# Minibinder mutations against a Chloroflexota poly A polymerase head domain

Target, from a Chloroflexota poly A polymerase head domain-containing protein: MVNALFDRCLAFLQRRNVEAYVVGGTVRDRLLGRAITDLDLAVPRDALKVSRELADELGGAFYTLDVERETGRVVLPDHTVVDVARLRGAKSTRWRCARPRSKA

Starting design, a 74-residue minibinder: QSAEEFLAQMEAYVPAADHGDAERLARLMRRIVERHPDGDYDFEFPVVFGEDGEELRRLMRENIREAEEILAAQ

Predicted structure:
Amino acid sequence: MVNALFDRCLAFLQRRNVEAYVVGGTVRDRLLGRAITDLDLAVPRDALKVSRELADELGGAFYTLDVERETGRVVLPDHTVVDVARLRGAKSTRWRCARPRSKA
Amino acid sequence: QSAEEFLAQMEAYVPAADHGDAERLARLMRRIVERHPDGDYDFEFPVVFGEDGEELRRLMRENIREAEEILAAQ
């Protein structure tokens, strides 16, 4: 299920010549071989347009989560969610939370 | 479902010249996640390169260097 969704998303982005990253918890779960319930993607520009077109490709519903941060959400008929956000560029602090953190 | 399967699936989208760096980054990130399985991660892993790909390639190499620093500090 999620492997097929992942492949459909990447094939779509490749056909549209859209550079993309997998981000957030999706990366962790894929690297650990865990089941994925959501897919988080980042693209360098036009994230809302990409989200809308991806929704059409997958037969899902498109929602705008944040216009200024360019974050779109695709909700599939089975309620699986794909989020597409704008990549903010190089940022060496994006994985600092991999360091041990104090438990609250 | 494994990291090897993830990389193999991704290789259809990543240029062959970049497969070495992508594999290295995935292995480094996996080791970091294994050390801190409850961590809150903001990883970025490139999966689709465009015509140029220079920005994604640069960010991937930065992520590799940072991951190596984290692991070396242990």
């Amino acid at each position: 299920m999620v492997n097929a969704l992942f492949d459909r998303c990447l094939a779509f982005l490749q056909r549209r010549n859209v550079e993309a990253y997998v981000v957030g918890g999706t990366v962790r779960d894929r690297l650990l071989g865990r089941a994925i319930t959501d897919l988080d993607l980042a693209v360098p520009r036009d994230a809302l347009k990409v989200s809308r077109e991806l929704a059409d490709e997958l037969g899902g519903a498109f929602y705008t989560l944040d216009v200024e941060r360019e974050t779109g959400r695709v909700v599939l008929p089975d309620h699986t969610v794909v989020d597409v956000a704008r990549l903010r560029g190089a940022k060496s602090t994006r994985w600092r939370c991999a360091r041990p953190r104090s438990k609250a | 479902q494994s990291a090897e399967e993830f990389l193999a699936q991704m290789e259809a989208y990543v240029p062959a010249a970049d497969h070495g760096d992508a594999e290295r980054l995935a292995r480094l990130m996996r080791r970091i996640v294994e050390r801190h399985p409850d961590g809150d991660y903001d990883f970025e892993f490139p999966v689709v390169f465009g015509e140029d790909g220079e920005e994604l390639r640069r960010l991937m190499r930065e992520n590799i260097r940072e991951a190596e620093e984290i692991l070396a500090a242990q």

The site combines an exposed strand edge, target A20 to V23, with a hydrophobic helical surface that includes target F6, L10, V27 and L31. The binder pairs its single strand with that edge and lays its first two helices against the helical surface. Its third helix reaches target Y21 and the region around target W95. All structures and binding effects described here are computed, not measured.

## 1. F45I

Binder F45, in the strand, makes a backbone hydrogen bond with target V22 and rests against target V27. If F45I is made, the binder is predicted to bind far worse. No reliable pose emerges, so the contacts cannot explain why isoleucine fares badly in this sequence. The starting design stays.

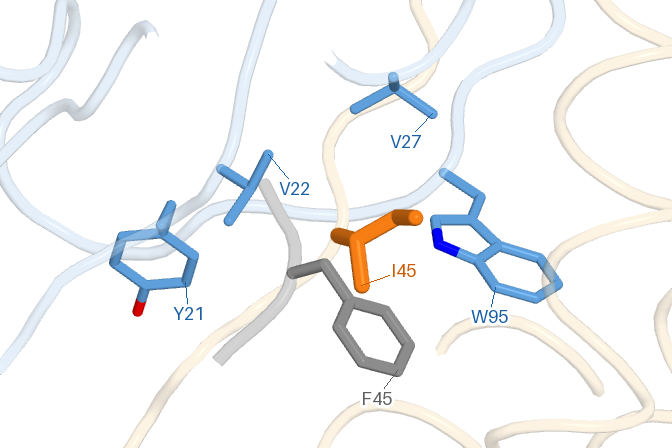
F45I with target Y21, V22, V27 and W95, showing the old side chain in gray, the new one in orange and target residues in blue. Here and below, any dashes link polar atoms that lie close in one sampled model; some don't hold up in repeat predictions, and the text doesn't count them.

## 2. S2K+A12Q+V47M

Binder S2 grazes target R30 and G33, and binder A12 grazes target Q14. In the strand, binder V47 contacts target L10, A20, Y21 and V22. When it comes to S2K+A12Q+V47M, predicted binding stays about where it was, and the mutations are dropped.

Binder K2 meets target G33, while binder Q12 remains peripheral. The methionine keeps the backbone bond to target A20 and contact with target L10 and V22, which may make up for packing lost at target A20 and Y21.

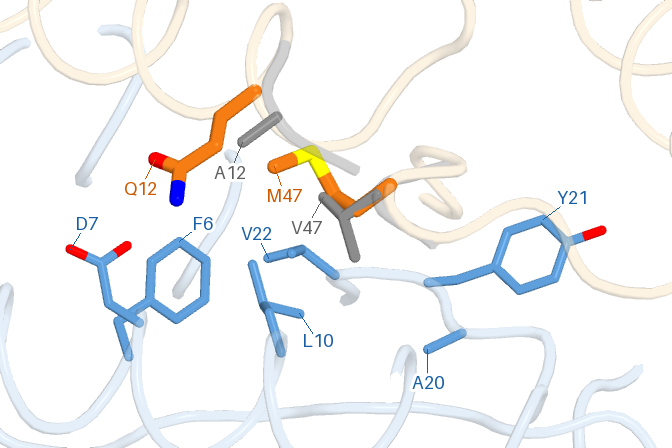
V47M and A12Q with target F6, D7, L10, A20, Y21 and V22.

## 3. V33L

Binder V33, in the second helix, lies against target R28 and L32. The predicted binding verdict on V33L is steady. The longer leucine also reaches target L31, but the added hydrophobic contact apparently counts for little here. The mutant is set aside.

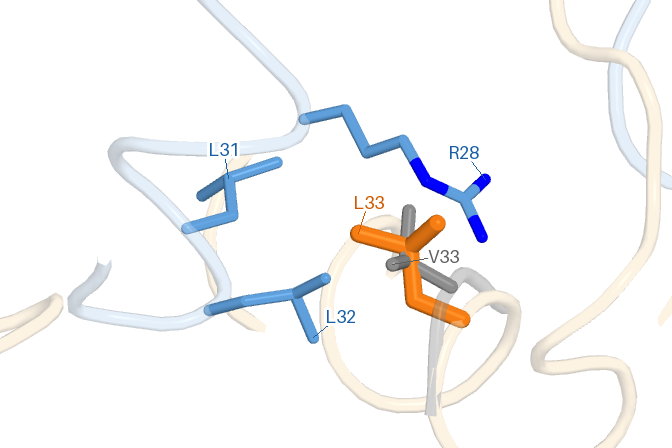
V33L with target R28, L31 and L32.

## 4. E55K

Binder E55, in the third helix, has no stable contact with the target. The expected effect of E55K on affinity is detrimental, and it is not kept. The mutant cannot be placed reliably. Reversing the charge might be unfavorable near an arginine-rich target, but no contact establishes this.

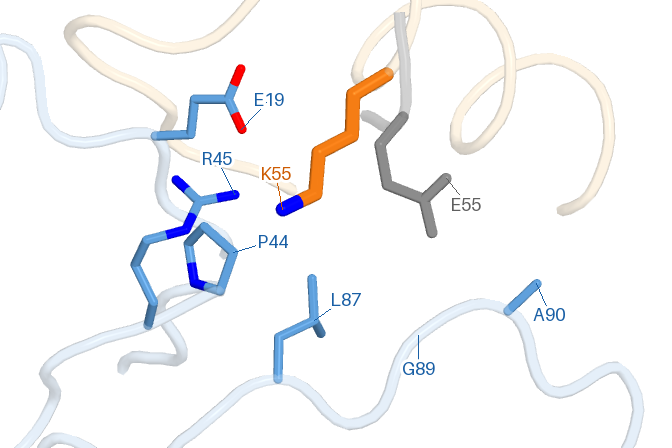
E55K laid onto the earlier design's pose, with target E19, R45, L87, G89 and A90.

## 5. E44Y

In the strand, binder E44 forms a salt bridge with target R94 and touches target V23 and L87. E44Y is flagged as probably indistinguishable in predicted binding from the best design so far. Tyrosine gives up the salt bridge and lies against target Y21, V23, L87 and T93, plausibly an even trade of charge pairing for packing. The glutamate stays.

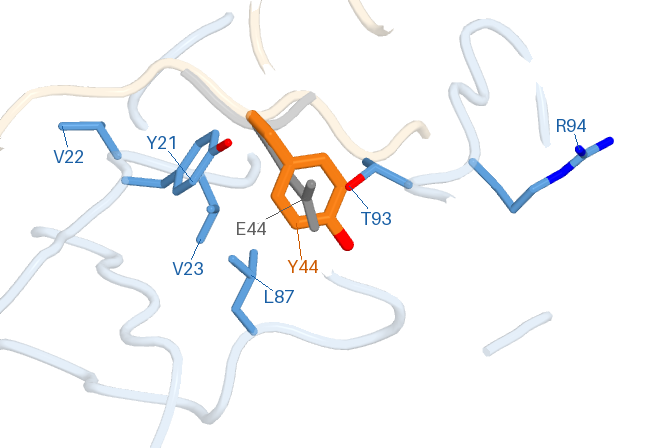
E44Y with target Y21, V23, L87, T93 and R94.

## 6. I32W+F43D+R58F

Binder F43, just before the strand, contacts target V27 and W95 and makes a backbone bond with target G24. Binder I32 and R58, both helical, have no lasting target contact. With I32W+F43D+R58F, modelled binding deteriorates sharply relative to the best design so far, and the mutant is discarded.

There is no dependable pose to inspect. Burying aspartate in a hydrophobic spot is a likely cost, but either new aromatic residue could also disturb the binder's fold.

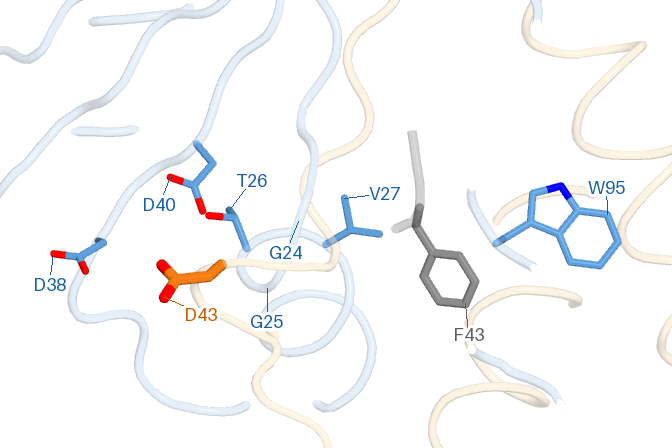
F43D laid onto the earlier design's pose, with target G24, V27, D38, D40 and W95.

## 7. D40N+F43L+G50A

All three positions are in loops. Binder D40 brushes target C97, A98 and R101, binder F43 sits on target V27 and W95, and binder G50 skims target N17 and E19. If D40N+F43L+G50A is made, the binder is expected to bind about equally well.

The asparagine hydrogen-bonds to target R28 and R101, and the alanine meets target E19. The leucine keeps the bond to target G24 and contacts target V27, R28 and C97, suggesting that an aliphatic side chain can serve here. None is carried forward.

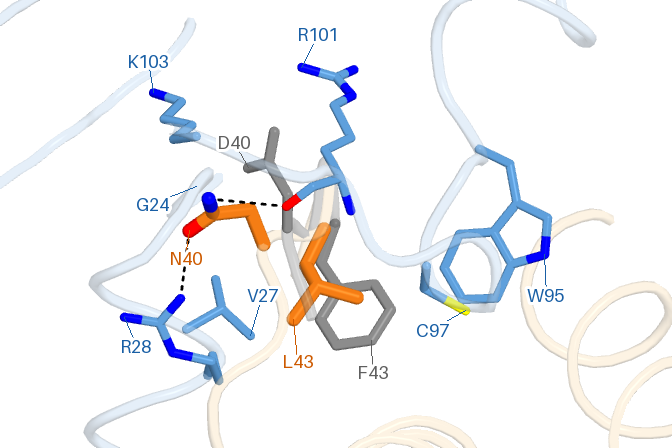
F43L and D40N with target G24, V27, R28, W95, C97 and R101.

## 8. L56A

Binder L56, in the third helix, presses against target E19 and Y21. When it comes to L56A, predicted binding gets far better, and this mutant becomes the best design so far.

Alanine keeps only the contact with target E19. Elsewhere, hydrogen bonds appear from the backbones of binder P37 and G39 to target R34 and R28, respectively, and from binder E44 to the backbone of target R88. Leucine may have crowded the target strand, with the smaller residue letting the binder settle more favorably.

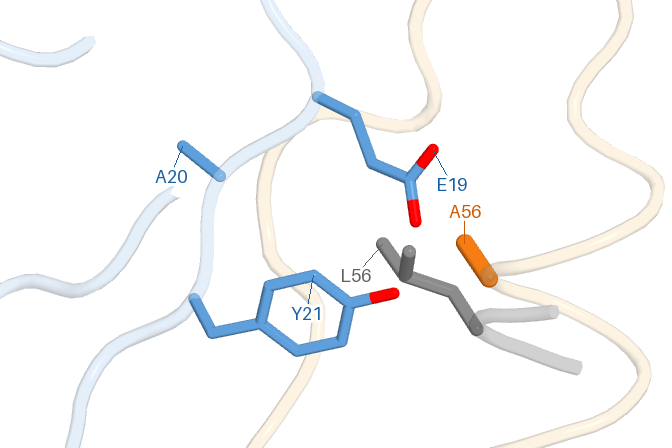
L56A with target E19, A20 and Y21.

## 9. V33L+G39R

Binder V33 contacts target R28 and L32, and the backbone of binder G39, in the following loop, bonds to target R28. The computed binding verdict on V33L+G39R is improved, and both mutations join L56A.

The leucine adds target L31, while the arginine only skims target R28, R99 and R101. The loop loses its bonds to target R28 and R34, but binder M10 and V47 gain contact with target L10 and A20, respectively. V33L alone is neutral in the starting design, so the gain may depend on G39R or on the combination with L56A.

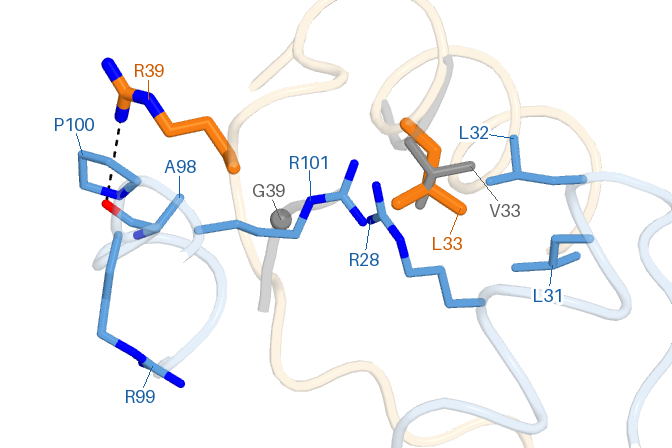
V33L and G39R with target R28, L31, L32, R99 and R101.

## 10. L59R

Binder L59, in the third helix, touches target Y21, L87, G89 and A90. Essentially no effect on affinity is expected from L59R, and it is not adopted here. Arginine still lies along target Y21 and L87 and hydrogen-bonds to the backbone of target R88 and G89. Binder E44 loses its bonds to those same residues, so the changes may cancel.

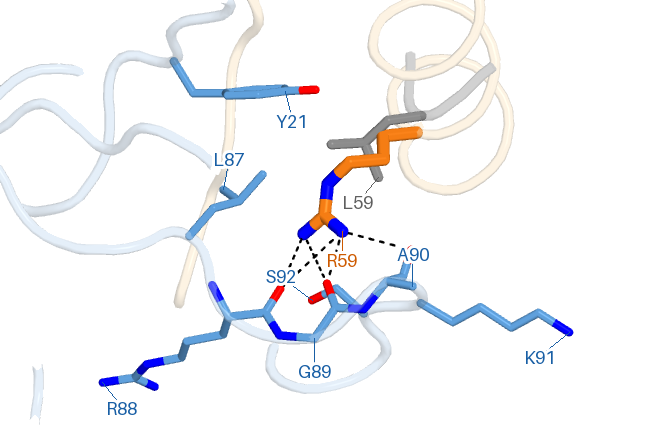
L59R with target Y21, L87, R88, G89 and A90.

## 11. E66F

Binder E66, further along the third helix, leans on target W95. E66F is flagged as probably matching the best design so far in predicted affinity. The new ring hardly reaches the tryptophan, so it seems to gain no useful aromatic packing. The glutamate is retained.

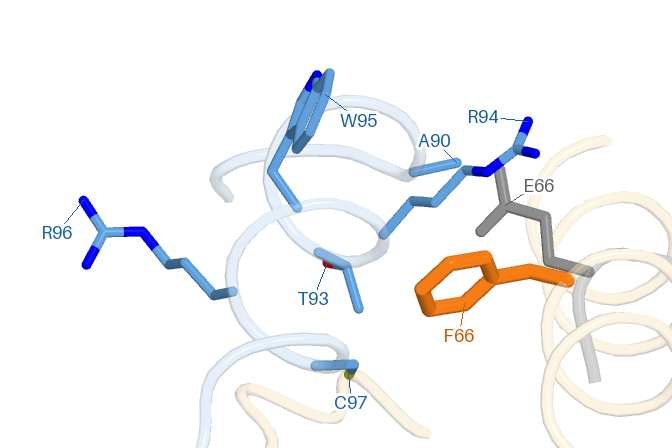
E66F with target T93, R94, W95 and R96.

## 12. A22L+F45I+L59R

Binder A22, in the second helix, has no stable target contact. Binder F45 pairs with target V22 and touches target V27, while binder L59 contacts target Y21, L87, G89 and A90. With A22L+F45I+L59R, predicted binding improves on the best design so far, and all three are carried forward.

Binder L22 stays off the interface, and binder I45 preserves the phenylalanine's contacts. The arginine lies against target Y21, L87 and A90 and bonds to the backbone of target R88, despite the nearby positive charge of target R94. Binder F43 regains its backbone bond with target G24.

Alone, F45I is strongly unfavorable in the starting design and L59R is neutral in mutant 10, so context appears to matter. Binder L22 might adjust the core around the smaller isoleucine, but no mutant isolates this.

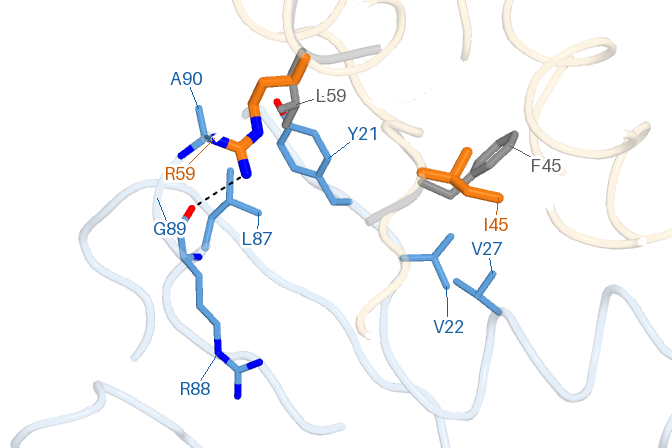
L59R and F45I with target Y21, V22, V27, L87, R88 and A90.

## 13. D38E

Binder D38, in the loop before the strand, shares a backbone hydrogen bond with target R101. If D38E is made, the binder is predicted to bind about as well. Glutamate loses that bond and only brushes target R99, P100 and R101, which suggests the bond contributes little. The aspartate stays.

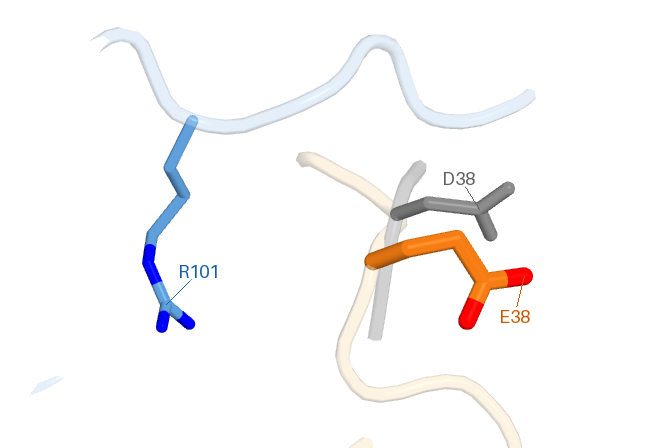
D38E with target R101.

## 14. Q9F+P46Y+V47W

Binder Q9, in the first helix, hydrogen-bonds to target N3 and R30 and touches target F6. In the strand, binder P46 rests on target Y21, and binder V47 pairs with target A20 while contacting target L10, Y21 and V22. When it comes to Q9F+P46Y+V47W, computed binding gets far worse, and the mutant is rejected.

No trustworthy pose results. The large rings may overcrowd a close-fitting interface, and phenylalanine cannot make glutamine's side-chain hydrogen bonds, but these effects cannot be separated.

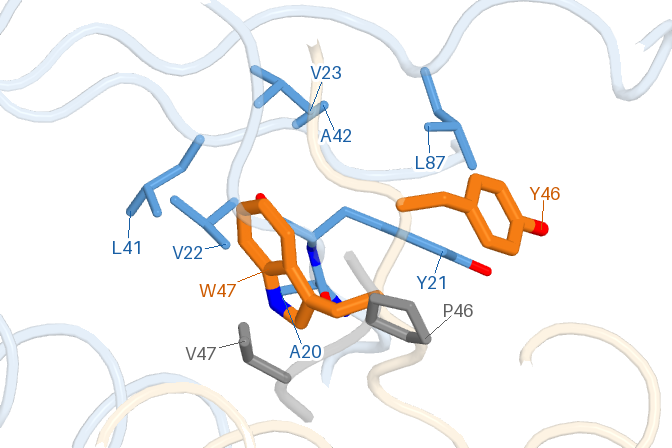
V47W and P46Y laid onto the earlier design's pose, with target A20, Y21, V22 and V23.

## 15. D40M+V47I

Binder D40 makes a backbone bond with target R99 and touches target R101. Binder V47 sits among target L10, Y21 and V22. The predicted binding verdict on D40M+V47I is worsened, so neither is kept.

The isoleucine adds packing against target F6 and A20. The methionine moves to target G24 and R28, while binder D38 loses its bond to target R101 and binder L33 leaves target L31 and L32. Rearrangement around the loop may outweigh the added packing, though either mutation could be responsible.

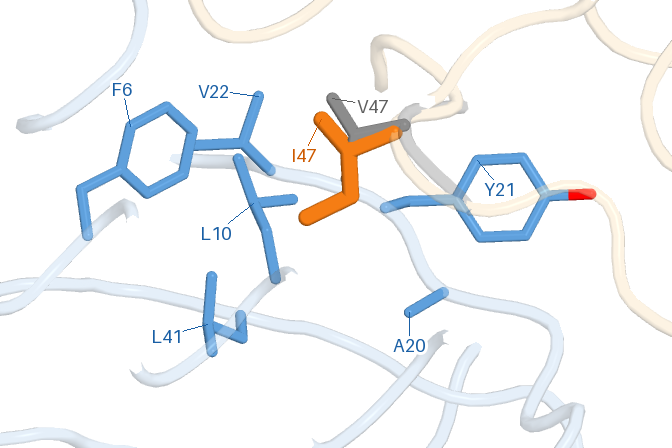
V47I with target F6, L10, A20, Y21 and V22.

## 16. Y13L+A26I

Binder Y13, in the first helix, bonds to the backbone of target D7 and lies across target L10, A11 and Q14. Binder A26, in the second helix, just reaches target L31. The expected effect of Y13L+A26I on affinity is severely detrimental, and the pair is dropped.

The leucine turns up against target L32, the isoleucine has no stable target contact, and binder A3 and F6 lose packing. The first helix appears displaced, perhaps through loss of the tyrosine anchor or added bulk at binder position 26.

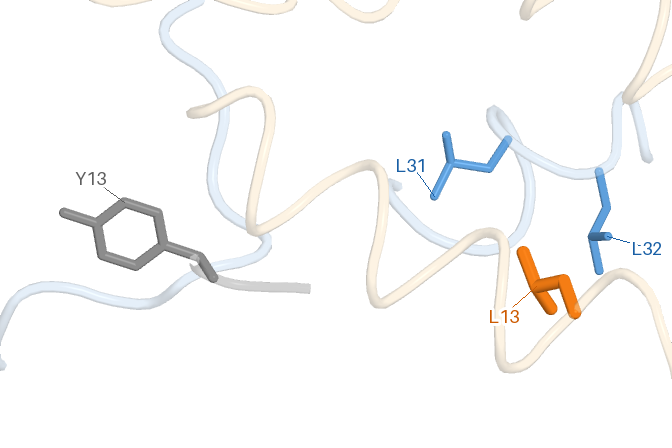
Y13L with target L31 and L32, the old binder laid onto the new pose.

## 17. F6W

Binder F6, in the first helix, nestles among target F6, V22, R30 and L31. F6W is flagged as probably no different in modelled affinity from the best design so far. Tryptophan keeps the same partners, suggesting room for either ring, while binder Q9 trades its bond to target R30 for contact with target D7. The phenylalanine stays.

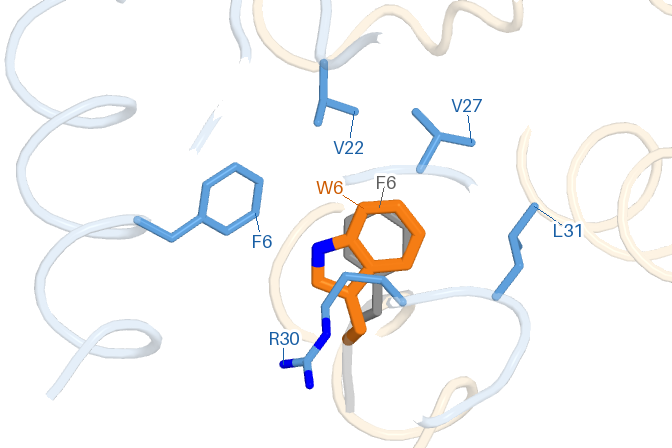
F6W with target F6, V22, V27, R30 and L31.

## The final design

The best design overall is mutant 12, which carries A22L+V33L+G39R+F45I+L56A+L59R. It is predicted to bind far better than the starting design, and its interface is modelled with confidence.

Final sequence: QSAEEFLAQMEAYVPAADHGDLERLARLMRRILERHPDRDYDFEIPVVFGEDGEEARRRMRENIREAEEILAAQ

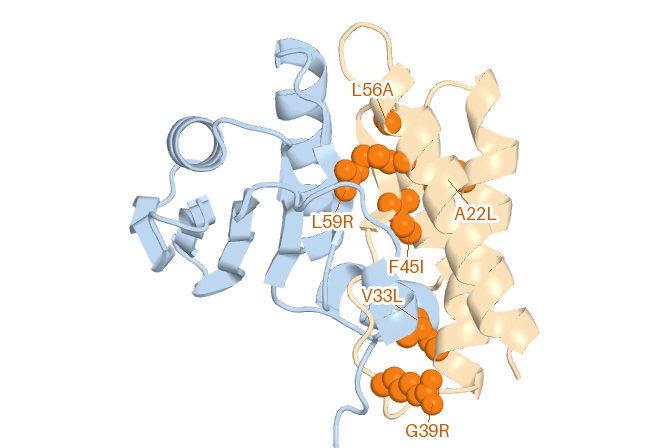
The whole final complex, with the target in pale blue, the binder in pale orange and side chains that differ from the start as orange spheres.

## What this target wants from a binder

The predictions favor backbone pairing between binder residues 43 to 48 and target A20, V22 and G24, supported by hydrophobic side chains. Binder position 43 suits phenylalanine and appears to tolerate leucine. Position 45 takes phenylalanine, or isoleucine in a suitable background, and no mutant with a larger residue at position 47 improves on valine.

Against the target's helices, the favored designs have an aromatic residue at binder position 6, glutamine at 9, tyrosine at 13 and valine or leucine at 33. The clearest single gain comes from a small side chain, alanine, at binder position 56 beside target E19 and Y21. Arginines at binder positions 39 and 59 and leucine at 22 are favored as parts of combinations.

The predictions argue against lysine at binder position 55. Less directly, because the mutations come in groups, they warn against charge at position 43, several new bulky rings at the interface, methionine at 40 together with isoleucine at 47, and loss of binder Y13. An extra contact alone often leaves predicted binding unchanged.